Scientist: The target is a MerR-like DNA binding protein from Pseudomonadota.

Target sequence: MKMRDLEQRTGVNRETIRVYLRHGLMPEPSRPATNVADYGEEHAQAVIAIRKLQKEKRLPLHMIKRALDGDATAMPADASAFPHLDRLIAARVGVDDSLVPLSSVLGLNPKAMDDARALEKIGAIKLVKRGKALHLGRIDAQLVGIWGDMRAAGYTEELGFHPEVCKLHVEAATNLAHAELKIFLENLEGRSPEGPAAQMAQVALTSLLSFFGLVRVRTVLEDLRSRAATVRAQTRRPGATHADPRAEPSRVRK

Starting minibinder: MSKEFEEFLAEAAKLYKEALKEAEEEAKKKGKKLSKKEFLEIFRKKYFEKVRKKYEKYSGSNDSLRMLIFYLQAITNPKAAEKALEKYL

Predicted structure:
């Protein structure tokens, strides 16, 4: 193909492609005649790769050249292509990394000390000792406060409700977040700048939380309706049990 | 060097052997008329396509940068690419 075709194929202008050639970043074209250069698919793929290294991976051309020549120090360590994504996402969703004293939660949860220890055992939070006082992150403080709300609503240990039951939620949320992040990185790393990627992540974290919550509510309601249908079918059997006293062979939906 | 990049290099070495075998088979179909340069062109074209397809499957890897550099080496600096594969060949 000619230079015009190479520009069209790659979306990279000829001045930039000539810079790549001059830096030794791509193979020399074949020259079937004086002032005629013929490019192959390997040249198009080299231009695409160099552009990706330069723009998406943020490597200067001289560092790309050193890396091509086998200089391992010219490459980043085994770090994410999104080195600041965590901070960009935290800023967008309003997460503050500061520590607060555990005592600050006592207004919301009078049993914060015991609940925090239970939540730490299941991996929900991390307690940090600063001097003589325990501290935790603001998310972790909110988690301790949420169990305070559960207690205030009647979820007591006397009834068998303990903070450790949230191990179910910790495991589900952790596994979901790992799977979501893996899919996100597989599709966007090397294809998106960090700013737009962080914006997409913010949308996913809020919207898919709502999606997850709706599926969970629907599942609870479907299970309760199924239980009610079973009870009504048992209520129609003659010769009652205490569960419900009417017998015909029942159908779950009835 | 990450385990995932080492796995990628091991697979790239397998593809090198496959591309070499396919280039030899193509050369047999054309008879004895191929020069060493013509054979290397056939081999490198086959090899670069195989490595490109493998690289695309690793998109989103923490080592996608190193894999992209290797892919560009296979195109532009075959000696450096072969040296990177040396312990897997």
């Amino acid at each position: 193909m000619k230079m015009r075709d190479l520009e069209q194929r790659t979306g990279v202008n000829r001045e930039t492609i000539r810079v790549y050639l001059r830096h030794g970043l791509m193979p020399e074209p074949s020259r079937p005649a004086t002032n005629v250069a013929d490019y192959g698919e390997e040249h198009a793929q080299a231009v695409i790769a160099i552009r990706k290294l330069q723009k998406e991976k943020r490597l200067p051309l001289h560092m790309i050249k050193r890396a091509l020549d086998g200089d391992a120090t010219a490459m980043p360590a085994d770090a994410s292509a999104f080195p600041h994504l965590d901070r960009l996402i935290a800023a967008r969703v309003g997460v503050d990394d500061s520590l607060v004293p555990l005592s600050s939660v006592l207004g919301l949860n009078p049993k914060a000390m015991d609940d925090a220890r239970a939540l730490e055992k299941i991996g929900a939070i991390k307690l940090v000792k600063r001097g003589k006082a325990l501290h935790l992150g603001r998310i972790d403080a909110q988690l301790v406060g949420i169990w305070g709300d559960m207690r205030a609503a009647g979820y007591t240990e006397e009834l068998g409700f303990h903070p450790e039951v949230c191990k179910l939620h910790v495991e589900a949320a952790t596994n979901l977040a790992h799977a979501e992040l893996k899919i996100f990185l597989e599709n966007l790393e090397g294809r998106s700048p960090e700013g737009p990627a962080a914006q997409m992540a913010q949308v996913a974290l809020t919207s898919l939380l709502s999606f997850f919550g709706l599926v969970r509510v629907r599942t609870v309601l479907e299970d309760l309706r199924s239980r009610a249908a079973t009870v009504r079918a048992q209520t129609r059997r003659p010769g009652a049990t205490h569960a419900d006293p009417r017998a015909e062979p029942s159908r779950v939906r009835k | 060097m990450s385990k995932e990049f080492e796995e990628f290099l091991a697979e790239a070495a397998k593809l090198y052997k496959e591309a070499l075998k396919e280039a030899e088979e193509e050369a047999k179909k054309k008879g004895k008329k191929l020069s060493k340069k013509e054979f290397l062109e056939i081999f490198r074209k086959k090899y670069f396509e195989k490595v490109r397809k493998k690289y695309e499957k690793y998109s989103g890897s923490n080592d996608s940068l190193r894999m992209l550099i290797f892919y560009l080496q296979a195109i532009t600096n075959p000696k450096a690419a072969e040296k990177a594969l040396e312990k897997y060949l």

Colleague: Every structure and outcome here comes from a structural model, so each is a plausible prediction that no measurement has checked.

Scientist: The first step changes the binder by R52E and R66K. Arg52 rests against the target's Gln45, and Arg66 against its Met75. What happens?

Colleague: Predicted affinity is much lower, and the binder has no reliable placement. Glu52 may be repelled by the target's nearby Glu41 and Glu42, though either change could be responsible.

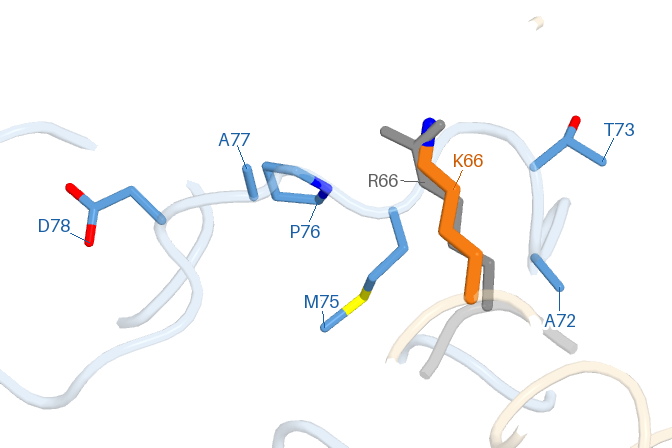
R66K near target Met75, Pro76 and Ala77, with the old side chain gray, the new one orange and target residues blue. These views use one predicted model apiece and draw its polar contacts as dashes; the discussion ignores those that don't recur across predictions.

Scientist: What about I69T with L72M? In helix 3, Ile69 touches target Leu53, Ala67 and Met75, while Leu72 meets target Ala46, Ile50 and Leu68.

Colleague: The modelled interface deteriorates sharply, leaving no dependable pose. That patch is hydrophobic, so polar threonine probably suits it poorly, and flexible methionine may fit less snugly than leucine.

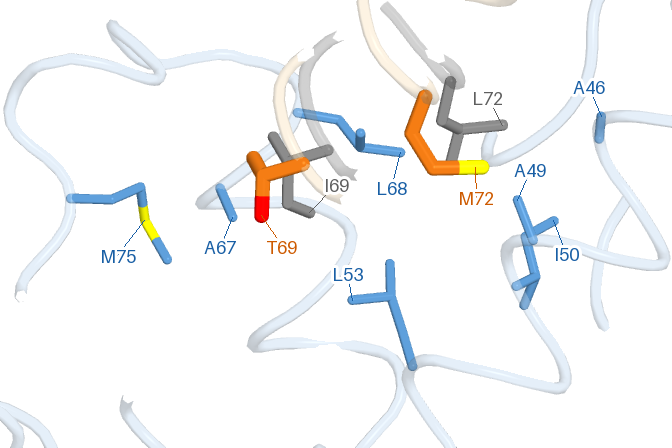
L72M and I69T beside target Ala46, Ile50, Leu53, Ala67 and Leu68.

Scientist: And K37E with N62D? Neither Lys37 in helix 2 nor Asn62 in a loop has a lasting target contact.

Colleague: This scores below the starting design. The new residues make no lasting contacts either, so contacts don't explain it. Both changes make the binder more negative, which might matter.

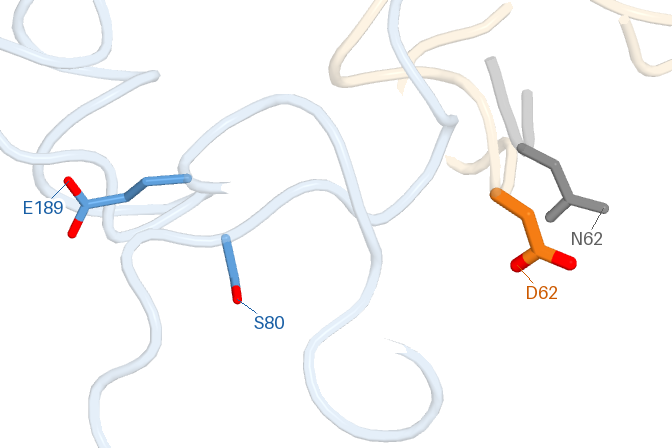
N62D with target Ser80 and Glu189.

Scientist: Next are Y55F and T76K. Tyr55 hydrogen-bonds to target Lys52. Thr76 bonds to the backbone of target Leu25 and lies against that residue and Met26.

Colleague: The modelled interface improves, and both changes carry forward into the current lead. Phe55 has no steady contact. Lys76 still touches Met26 and reaches the backbone of target Gly24, despite the like charge of target Lys65 nearby. The binder's Arg52 gains a salt bridge to Glu41, though it also nears target Arg9, while its Gln73 and Asn77 each lose a hydrogen bond. Lysine's reach and the new bridge may outweigh those costs, but neither change can be credited alone.

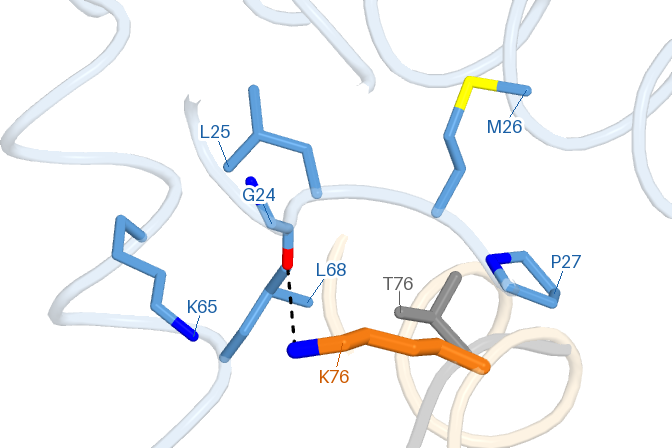
T76K beside target Gly24, Leu25, Met26 and Lys65.

Scientist: How do Y71F and I75L fare? Tyr71 hydrogen-bonds to target Gln45, and Ile75 nestles among target Pro27, Glu42, Gln45 and Ala46.

Colleague: They score far below the current lead. Phe71 touches Gln45 and Ala49 but has no hydroxyl for the bond, and Leu75 misses Pro27. The binder's Phe48 and Arg52 also lose packing. Even these conservative changes seem to loosen the fit around Gln45.

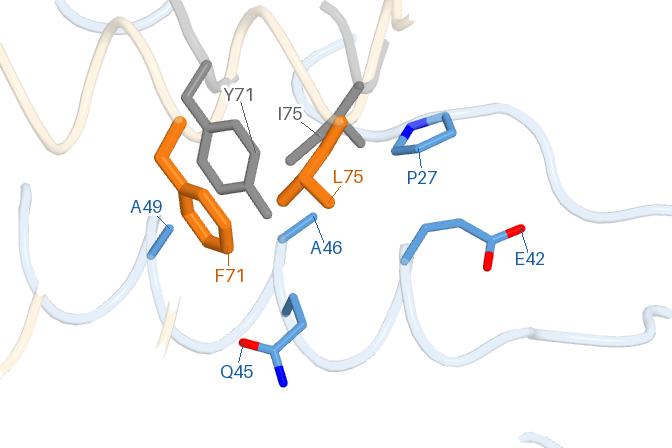
I75L and Y71F with target Pro27, Glu42, Gln45, Ala46 and Ala49.

Scientist: Suppose N62D is paired with R66K. Asn62 has no steady partner, while Arg66 now bonds to the backbone of target Met75 and lies along Met75, Pro76 and Ala77.

Colleague: Predicted affinity is much lower. The binder shifts, Asp62 finds no partner, and Lys66 only grazes target Ala72 and Thr73. Binder Phe48 and Arg52 stop packing against Glu41. A weaker hold on the target's loop may contribute, though N62D has now appeared in two setbacks.

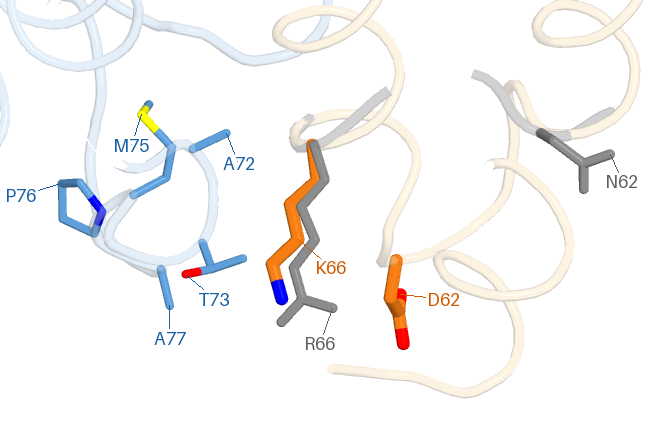
R66K and N62D with target Ala72, Thr73, Met75, Pro76 and Ala77.

Scientist: What if R66K goes with Y71F? That replaces the residues bonding to the target's Met75 backbone and Gln45.

Colleague: The modelled interface deteriorates badly. Lys66 forms a salt bridge with target Asp78, but Phe71 merely rests on Gln45, and the binder's Arg52 loses its bridge to Glu41. Both variants with Phe71 fall heavily, which suggests that the tyrosine hydroxyl matters.

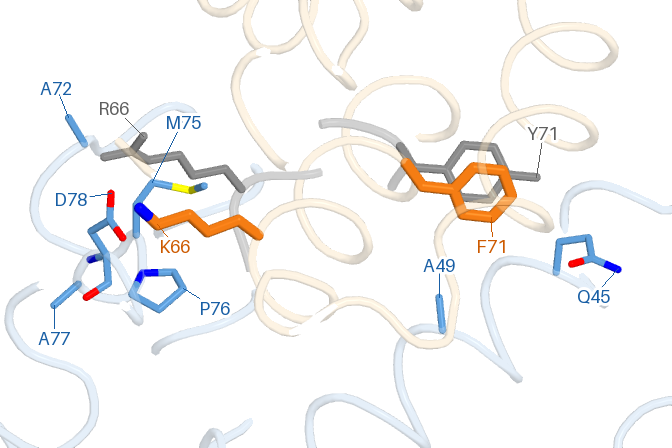
R66K and Y71F with target Gln45, Met75 and Asp78.

Scientist: Now take L68A and I69V. The binder's Leu68 sits against target Lys52, Leu53 and Lys57, and Ile69 against target Leu53, Ala67 and Ala72.

Colleague: The pair scores well below the current lead. Ala68 keeps only Leu53, while Val69 leaves Leu53 and touches Ala67 and Met75. The bridge to Glu41 goes too. Neighbours pick up some contacts, but the smaller side chains probably leave the hydrophobic center underfilled.

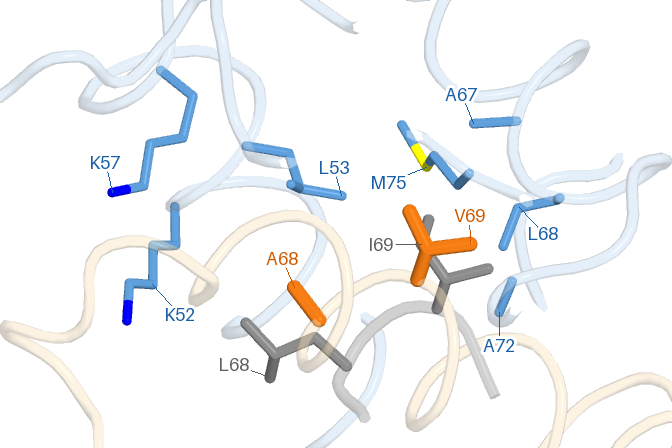
I69V and L68A among target Lys52, Leu53, Lys57, Ala67 and Met75.

Scientist: How about F5M and L72Y? Phe5 in helix 1 touches target Thr73, and Leu72 occupies the spot between target Ala46, Ile50 and Leu68.

Colleague: Predicted affinity is far lower, with no trustworthy pose. Tyrosine may be too bulky and polar for a site that leucine fits, although losing the Phe5 ring could also contribute.

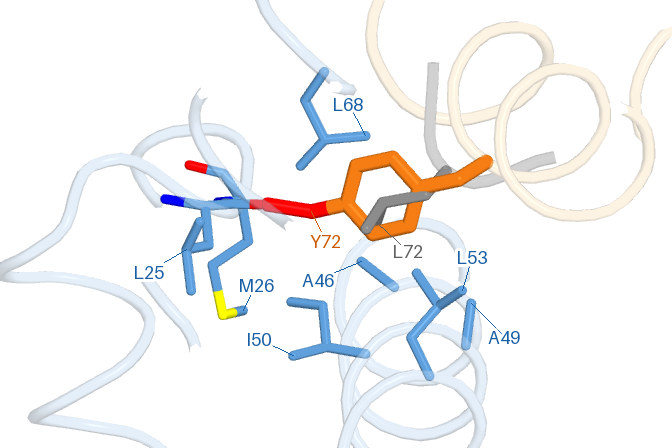
L72Y with target Ala46, Ile50 and Leu68.

Scientist: And L72R with Q73E? Leu72 has those same hydrophobic neighbours, and Gln73 bonds to the backbone of target Leu68 and Gly70.

Colleague: Again the modelled interface deteriorates severely, and the placement is uncertain. Arginine would put a charge among nonpolar groups, and glutamate lacks the amide that lets glutamine donate hydrogen bonds to backbone carbonyls. Either could explain it.

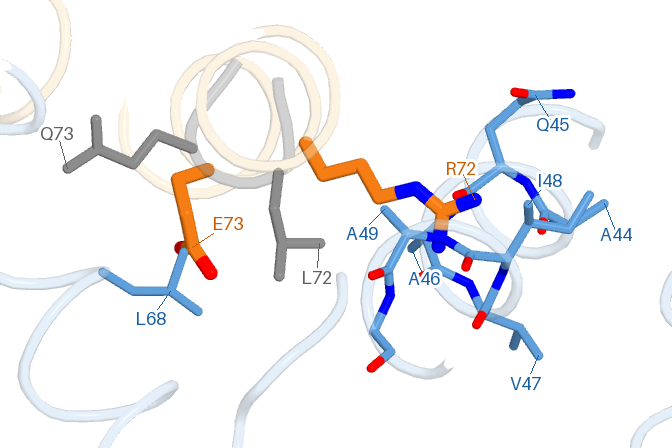
L72R and Q73E near target Ala46, Ile50 and Leu68, with the variant laid onto the earlier design's pose.

Scientist: What do S64T and Y71E do? Ser64, in a loop, only brushes target Lys57 and Ala77. Tyr71 both leans on target Gln45 and bonds to it.

Colleague: They score far below the current lead, and no convincing pose emerges. Glutamate removes the ring and brings negative charge toward an already acidic stretch, which seems the likelier cause, though threonine could disturb the loop.

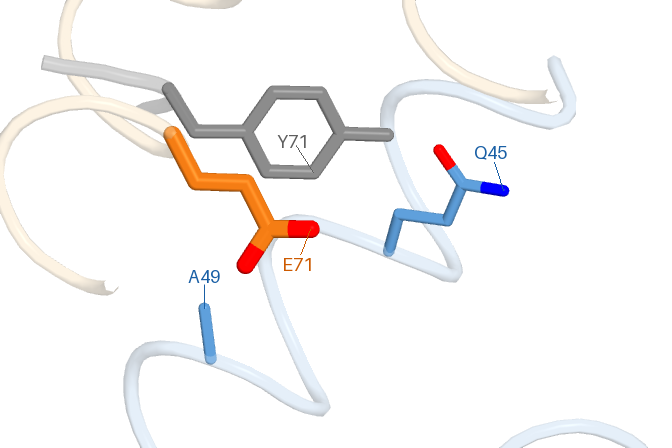
Y71E beside target Gln45 and Ala49.

Scientist: Consider R66E with I75L. Arg66 holds the target's Met75 loop, and Ile75 spans target Pro27, Glu42, Gln45 and Ala46.

Colleague: Predicted affinity is much lower. The binder moves, Glu66 ends up against target His84, and the bridge to Glu41 disappears. Leu75 again misses Pro27, suggesting that isoleucine's branching matters, and glutamate cannot replace arginine as a hydrogen-bond donor.

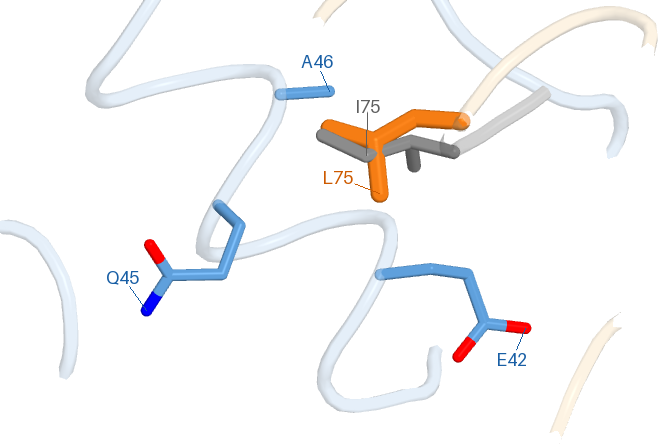
I75L with target Glu42, Gln45 and Ala46, with the old binder laid onto the new pose.

Scientist: Then L9P and K76Y? Leu9 makes glancing contact with target Thr73. Lys76 bonds to the backbone of target Gly24 and touches Met26, close to target Lys65.

Colleague: The modelled interface deteriorates greatly, and the binder finds no clear position. Proline probably disrupts helix 1, and tyrosine may not reproduce lysine's backbone bond. Their effects can't be separated.

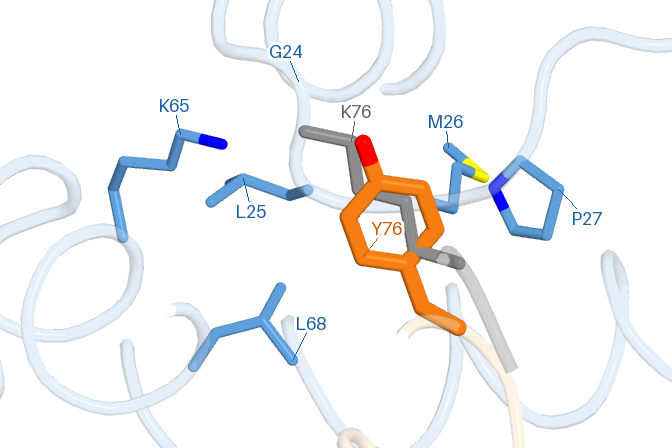
K76Y near target Gly24, Met26 and Lys65.

Scientist: What about R66K with E86K? Arg66 lies along target Met75, Pro76 and Ala77, bonded to the Met75 backbone. Glu86 in helix 4 has no steady target contact.

Colleague: Predicted affinity is higher, and both changes are kept. Lys66 bonds to the backbone of target Thr73 and still touches Met75. Lys86 has no steady contact, but its charge might suit the target's Asp69 and Asp71 from a distance. R66K also appears in three poor variants, so its effect seems to depend on the accompanying change, and neither change is tested alone.

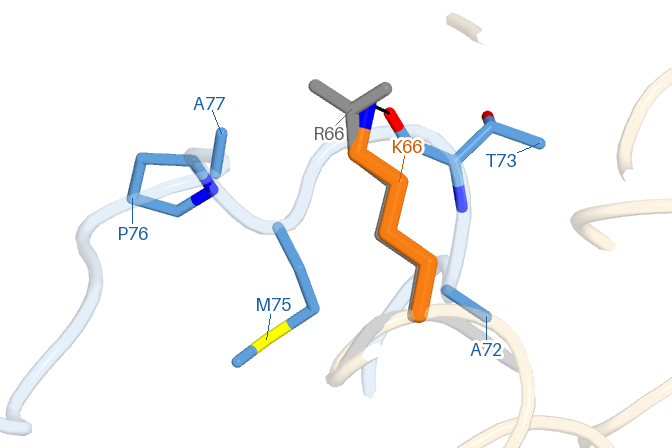
R66K beside target Thr73, Met75, Pro76 and Ala77.

Scientist: Which design is best overall?

Colleague: That one, carrying Y55F, R66K, T76K and E86K. It scores far above the start, and its interface is predicted with confidence.

Final sequence: MSKEFEEFLAEAAKLYKEALKEAEEEAKKKGKKLSKKEFLEIFRKKYFEKVRKKFEKYSGSNDSLKMLIFYLQAIKNPKAAEKALKKYL

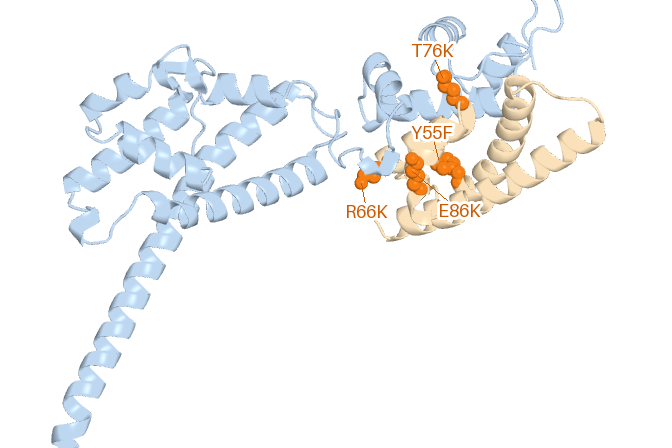
The whole final complex, with the target pale blue, the binder pale orange and side chains that differ from the start as orange spheres.

Scientist: So what does this target want from a binder?

Colleague: The predictions favor a closely fitted hydrophobic face on helix 3. The binder's Leu65, Leu68, Ile69, Leu72 and Ile75 cover target residues including Pro27, Ala46, Ile50, Leu53, Leu68 and Met75.

Around that face they favor hydrogen-bond donors: Tyr71 for target Gln45, and Gln73, Lys76 and Lys66 for the target's backbone. At the edges, the binder's Phe48 and Arg52 rest against target Glu41, Arg44 pairs with target Glu42, Asp63 pairs with target Lys52, and Lys83 meets target Asp69 and Asp71.

They argue against shrinking, enlarging or adding polarity to the hydrophobic face, removing the Tyr71 hydroxyl, putting proline in a helix, and placing acidic residues at binder positions 52, 62, 66, 71 or 73. Since the changes come in pairs, each preference for a single position remains an inference.